# Mutating a nanobody against Roseofilum XisI

Target, the XisI protein from Roseofilum: MATLEHLRSAVIQILEELYHYNTSRQEKDVFSEIILDKERDHYLLLDVGWKGKQYIYDSFIHMDIKDGKIWVQRNFTDVDLGEKLAAMGVKKQDIVLGLHSPFIRQFSDYGGV

Starting nanobody, numbered sequentially along the chain: QVQLVESGGGLVRPGGSLRLSCAASGSDFDIYAMGWYRQAPGKQRELVARITVLGTPLYADSVKGRFTISRDNAKNAVYLQMNSLKPEDTAVYYCNADQLFNPAENYWGQGTQVTVSS

Backbone model:
């Protein structure tokens, strides 16, 4: 059974690795920001800045921890966050794909709420 | 392509210590997250510890406080210090290197046996 501390560590592992990847390939004037609110368990990775004339503000990963479960609220990457969390020892029943409706969730190996 | 070779396994009494080492060769070591997994007979392979490219560790609850993962990018090595060993820690321990952004980059060593017995 995974503790809250284990769930936090798994989320942070993913965000740090993606953050590092993004900053090593960062475009001029676009910056990745990592947000770790351990007090309320909100975890975000976003890009902020300018690409030419286009303003960029994109929260492309958002995960929350609530009631002993990791909620994947947004994932605009090619990384299968559920699979990676499971590989880090998080039970699939403790992973909720919050970006899918409750109806869609019932057809996956992940947890429903 | 990365090749991983584990060492440091063996037989130890309960309460004892071992240090596992994993030597990496082939590719840039510093772009991979590194990990230790273990598999006991009749059980699924499970995570023991993982360390990001930035050095942030993650531990399975069963080993937290007893095991320490570390990496040395200058030596292309990752280590697992195992203290206060229990019979339940008996398993083959595998070194792993992976990248979240490239799932084809997932490499495993051959494993090293750790046996904790009286």
């Amino acid at each position: 059974m995974a503790t809250l501390e284990h769930l936090r560590s798994a989320v942070i592992q993913i965000l740090e690795e993606l953050y590092h990847y993004n900053t090593s390939r960062q475009e001029k004037d676009v910056f990745s920001e990592i947000i770790l609110d351990k007090e309320r368990d909100h975890y975000l990775l976003l890009d902020v800045g300018w690409k030419g004339k286009q303003y960029i503000y994109d929260s492309f990963i958002h995960m929350d921890i609530k009631d002993g479960k990791i909620w994947v609220q947004r994932n605009f990457t090619d990384v299968d966050l559920g699979e990676k969390l499971a590989a880090m020892g998080v039970k699939k029943q403790d992973i909720v794909l919050g970006l899918h409706s409750p109806f869609i969730r019932q057809f996956s190996d992940y947890g429903g709420v | 392509q990365v090749q991983l070779v584990e060492s440091g396994g063996g037989l130890v009494r309960p309460g004892g210590s071992l240090r596992l080492s994993c030597a990496a060769s082939g590719s840039d070591f510093d772009i991979y997250a590194m990990g230790w997994y273990r598999q006991a007979p009749g059980k699924q392979r499970e995570l023991v510890a993982r360390i990001t490219v930035l050095g942030t560790p993650l531990y399975a609850d069963s080993v937290k406080g007893r095991f320490t993962i570390s990496r040395d990018n200058a030596k292309n090595a990752v280590y697992l210090q195992m203290n206060s060993l229990k019979p339940e820690d008996t398993a083959v321990y595998y070194c792993n290197a992976d990248q979240l952004f490239n799932p084809a980059e997932n490499y495993w060593g051959q494993g090293t046996q750790v046996t904790v017995s009286s």

All structures and mutation effects here come from computation, not from experiment.

## R50→S

Predicted binding is far weaker with R50→S. In the starting nanobody, this CDR2 arginine hydrogen-bonds to target Q13, forms a salt bridge with E17 and lies against M88. Serine has neither the reach nor the charge for that role, which may be why the mutant cannot be placed reliably on the target.

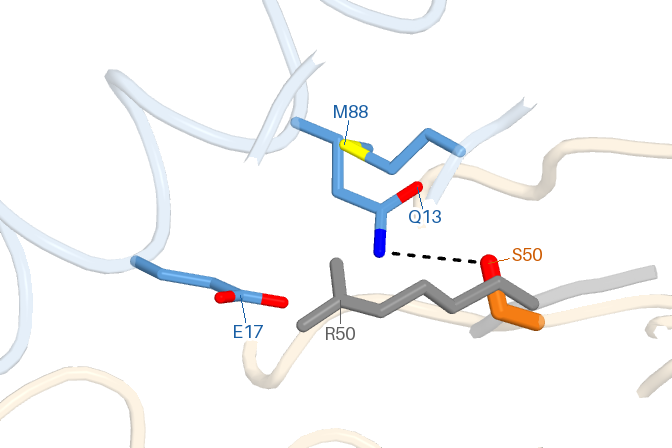
R50→S near target Q13, E17 and M88, with the old side chain gray, the new one orange and target residues blue. Each close-up shows one of several predicted models, with close polar atoms joined by dashes; the text goes by what most predictions agree on, which may be fewer bonds.

## I51→F

The I51→F mutant ranks far worse. The CDR2 isoleucine only grazes target Q13, yet phenylalanine leaves no dependable model of the complex. Direct contacts do not explain this; the larger ring may disturb the packing that supports CDR2.

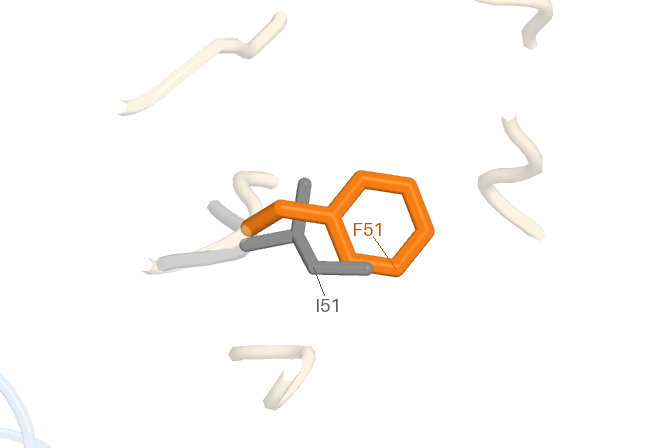
I51→F, with no target residue near enough to draw.

## Q99→Y

With Q99→Y in CDR3, the modelled interaction gets stronger. Glutamine hardly reaches target K84, whereas tyrosine rests against target Y21, a plausible aromatic pairing.

The surroundings shift too. Binder V53 gains packing and a backbone hydrogen bond with target E17, and binder D98 trades an unfavorable closeness to E17 for a salt bridge with K84. The gain comes despite binder R50 losing its salt bridge to E17 and binder L100 losing touch with I14. This mutant becomes the parent sequence.

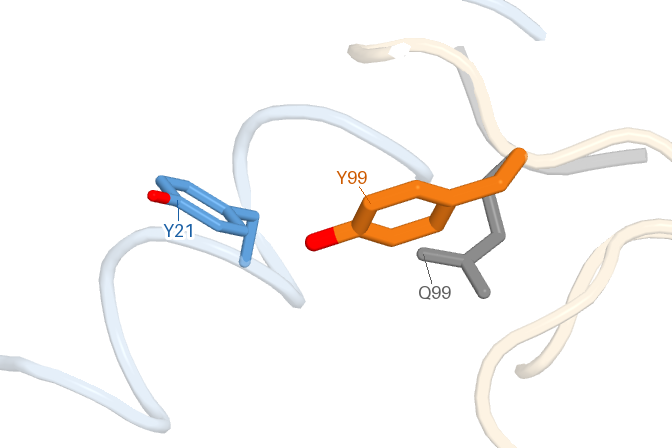
Q99→Y beside target Y21.

## L54→W

L54→W ranks worse than the parent sequence. Both side chains at this CDR2 position lie against target H20, so the larger ring finds no new partner. Binder T52 loses its hydrogen bond to target E16, and binder V53 loses its hold on E17. Tryptophan seems to shift the loop, and new contacts elsewhere, including a restored salt bridge from binder R50 to E17, do not compensate.

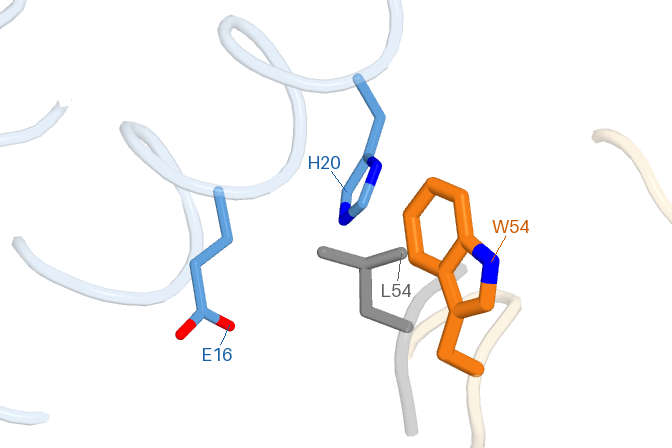
L54→W with target E16 and H20.

## L54→M + L100→W

Predicted binding is stronger for L54→M + L100→W. In CDR2, methionine extends the contact from target H20 alone to E16, Y19 and H20, perhaps because a flexible chain can follow the helix surface. In CDR3, tryptophan keeps leucine's contacts with target E17, V79 and K84, gives up L18 and adds I14 and M88. A broad ring plausibly suits this partly hydrophobic patch. Neither mutation is tested alone, so the credit cannot be divided, and both enter the parent sequence.

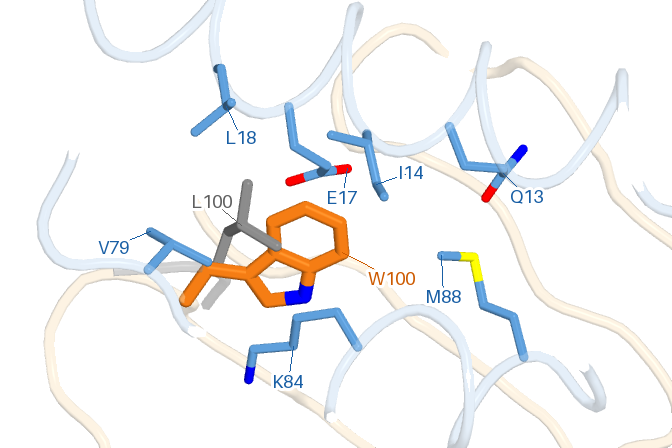
L100→W among target Q13, I14, E17, L18, V79, K84 and M88.

## R50→E

The modelled interaction gets much weaker with R50→E, and no reliable binding arrangement emerges. Arginine contacts target Q13 and M88, with a salt bridge to E17 that comes and goes between models. Glutamate would put a negative charge near E17. Since neutral serine also fares badly, losing arginine's reach and hydrogen bonding probably matters in its own right.

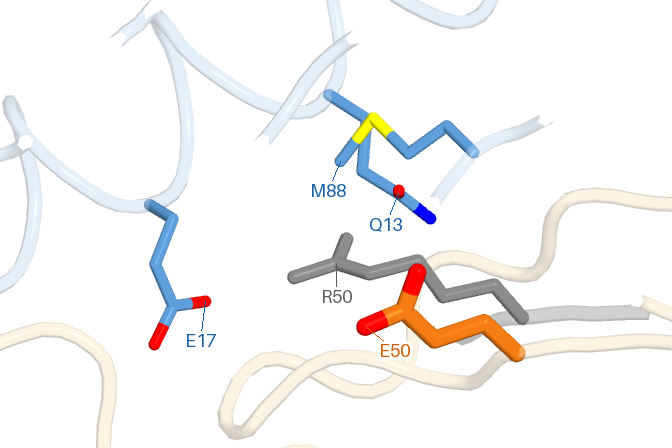
R50→E near target Q13, E17 and M88.

## V53→N

This mutant, V53→N, ranks far worse. The CDR2 valine sits against target E17 and H20 while its backbone hydrogen-bonds to E17. Asparagine retains only a faint contact with H20. Binder T52 also loses its hydrogen bond to target E16, and binder M54 comes away from E16 and Y19. A compact nonpolar side chain appears to help seat this whole stretch.

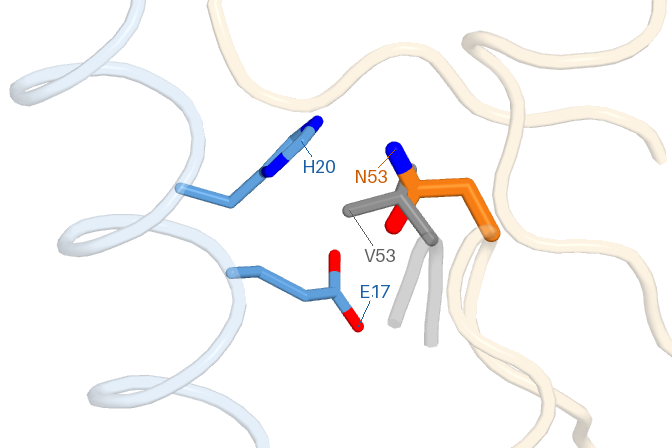
V53→N with target E17 and H20.

## L58→W

L58→W makes predicted binding far weaker. The CDR2 leucine nestles among H6, S9, A10 and Q13 on the target helix. Tryptophan is probably too large for that space, and the mutant's position on the target becomes uncertain.

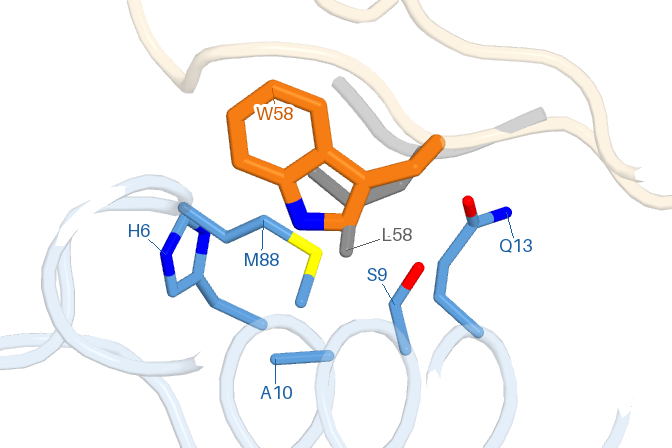
L58→W among target H6, S9, A10, Q13 and M88.

## T52→M

With T52→M, the design ranks far worse. This CDR2 threonine touches target Q13 and E16 and hydrogen-bonds to E16. Methionine touches Q13 and E17 but has no hydroxyl to offer. Binder R50 also lets go of target Q13 and M88, and binder V53 of H20, suggesting that the longer side chain displaces its neighbors.

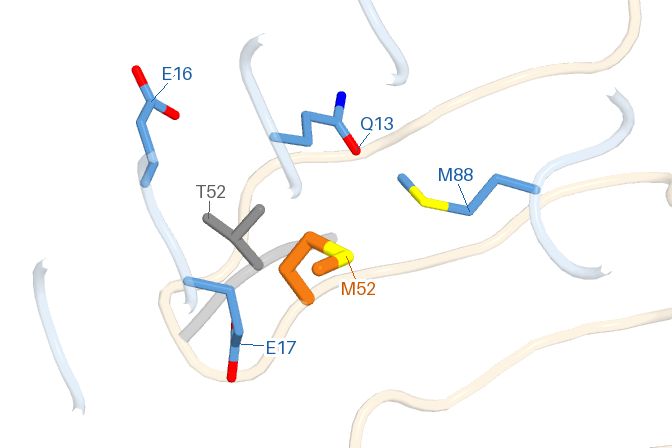
T52→M with target Q13, E16, E17 and M88.

## D30→I + D98→G

The modelled interaction gets weaker for D30→I + D98→G. In CDR1, D30 only brushes target H20, and isoleucine makes no lasting contact. In CDR3, glycine gives up the salt bridge to target K84 and scarcely reaches E17. Binder I31 gains a backbone hydrogen bond to target H20, but binder Y37, L47 and R50 lose contacts with target A87, M88 and Q13, respectively. Either mutation could be responsible.

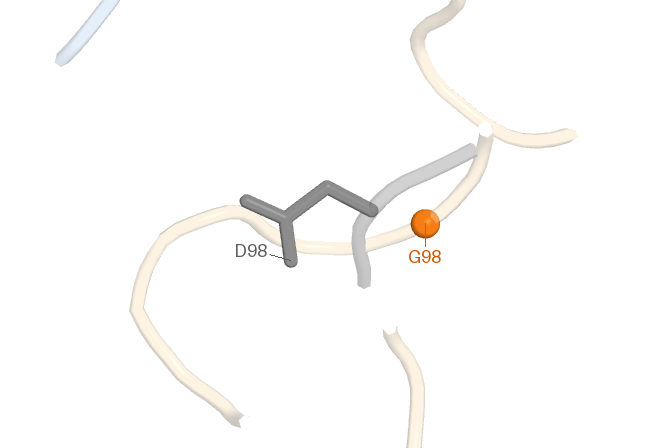
D98→G, with the old binder laid onto the new pose and no target residue close enough to draw.

## D98→I

Predicted binding is much weaker with D98→I, which yields no trustworthy model of the complex. Isoleucine cannot replace aspartate's salt bridge to target K84, and its branched bulk may also distort CDR3. Both mutants lacking this aspartate fall behind, though only this one isolates the position.

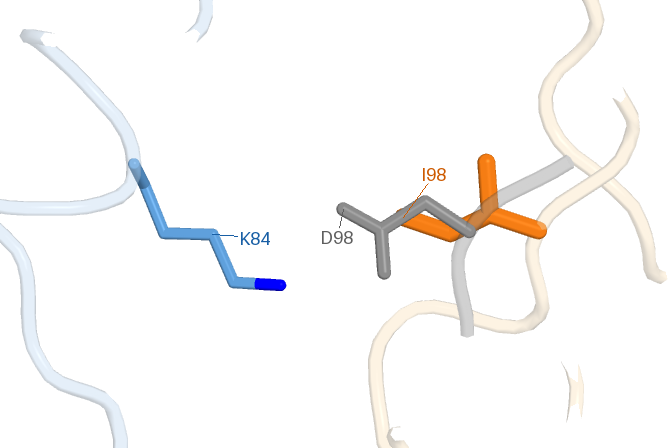
D98→I near target K84.

## Y99→W

Y99→W ranks about the same, so the parent sequence keeps tyrosine. Either ring lies against target Y21, suggesting that both aromatics serve here. Binder L58 gains contact with target M88 as binder W100 loses it, and binder Y37 loses its hydrogen bond to the A87 backbone. The salt bridge from binder D98 to target K84 also disappears without evident cost, so that bridge may not be the whole reason aspartate matters.

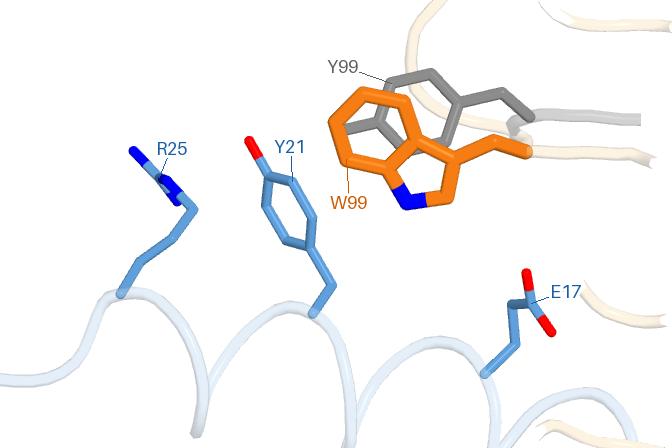
Y99→W with target E17, Y21 and R25.

## Y59→I

The modelled interaction gets stronger with Y59→I. At this CDR2 position, a backbone hydrogen bond to target H6 gives way to a marginal contact, while neighboring binder L58 gains packing against target M88. A small shift of the strand may help, but that same M88 contact appears in several poorer mutants and cannot explain the gain alone. I59 joins the parent sequence.

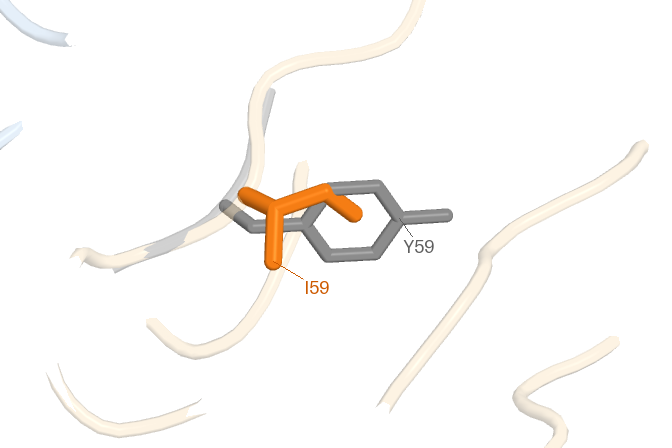
Y59→I, with no target residue within drawing distance.

## L58→M + F101→L

The double mutant L58→M + F101→L ranks worse. Methionine keeps all of leucine's target partners: H6, S9, A10, Q13 and M88. In CDR3, F101 spans target L18, Y21 and V79, whereas leucine reaches only Y21. The reduced hydrophobic coverage is a likely cause, although a poorer fit of methionine cannot be excluded.

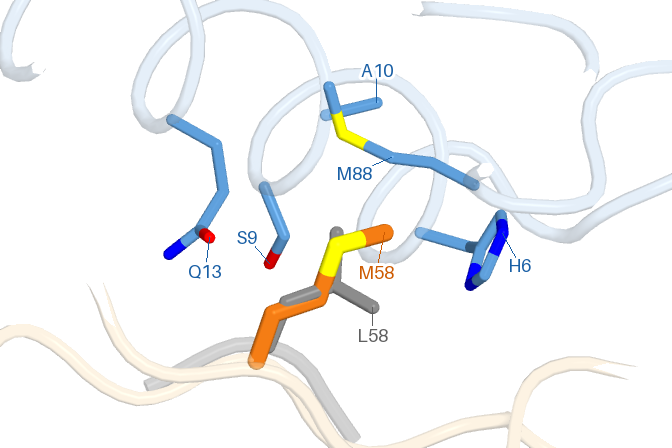
L58→M among target H6, S9, A10, Q13 and M88.

## N102→S

For N102→S, predicted binding is stronger. Neither residue at this CDR3 position keeps a lasting contact with the target, and binder Y99 and W100 even lose their packing against target Y21 and M88, respectively. The contacts do not account for the gain; an effect on loop shape is possible. S102 is carried forward.

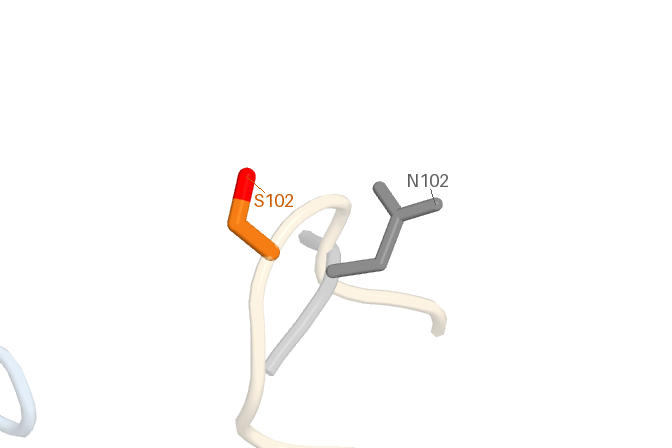
N102→S, with no target residue close enough to show.

## T56→V + F101→I

T56→V + F101→I ranks far worse. In CDR2, T56 hydrogen-bonds to target E16, packs against it and makes a backbone hydrogen bond to Q13. Valine, similar in shape but lacking the hydroxyl, only skims Q13. In CDR3, isoleucine keeps target L18 and Y21 but loses V79.

Binder T52 and V53 also lose their hydrogen bonds to target E16 and E17, while binder R50 regains its E17 salt bridge but approaches the like-charged K84. Disruption of the CDR2 polar network is a plausible cause, but the two mutations cannot be separated.

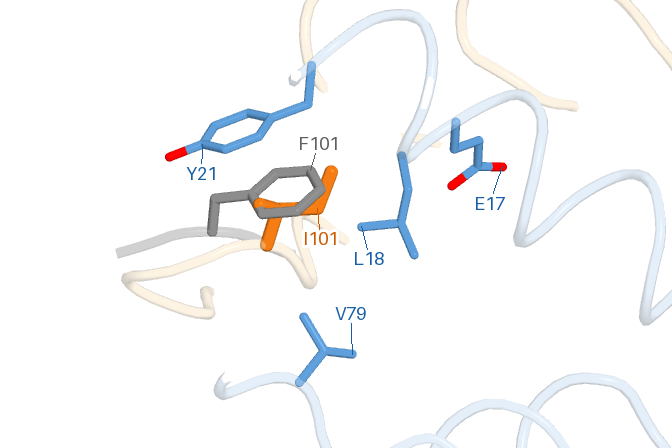
F101→I with target E17, L18, Y21 and V79.

## The final design

The best design carries L54→M + Y59→I + Q99→Y + L100→W + N102→S. It ranks far better than the starting nanobody, and its interface is predicted with confidence.

Final sequence: QVQLVESGGGLVRPGGSLRLSCAASGSDFDIYAMGWYRQAPGKQRELVARITVMGTPLIADSVKGRFTISRDNAKNAVYLQMNSLKPEDTAVYYCNADYWFSPAENYWGQGTQVTVSS

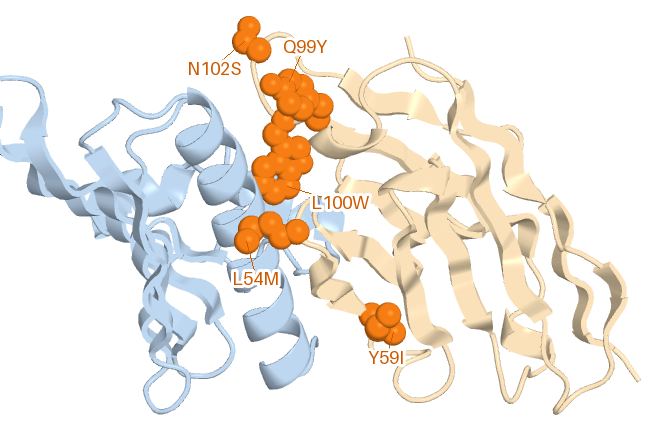
The final complex, with the target pale blue, the binder pale orange and side chains that differ from the start as orange spheres.

## What this target wants

The predictions favor a CDR2 that fits closely along the target helix from H6 to H20. Binder R50 supplies a long hydrogen-bonding side chain for target Q13 and packs against M88. The hydroxyls of binder T52 and T56 serve target E16. Nonpolar contacts come from compact V53, flexible M54 and medium-sized L58 on the binder. Framework residues L47, D61 and K64 add contacts with target M88, T3 and E5, respectively, though they remain untested.

In CDR3, the favored designs use large aromatics: W100 against target I14, E17, V79 and K84, and F101 against L18, Y21 and V79. They also have D98, an aromatic at 99 and S102, along with I59 in CDR2, although none of these four makes a prominent contact in the final model.

The predictions argue against replacing binder R50 with a small or acidic residue, adding bulky rings at 51, 54 or 58, or putting asparagine at 53, methionine at 52 or isoleucine at 98. Removing the T56 hydroxyl and shrinking F101 also look unfavorable, though that evidence comes only from double mutants.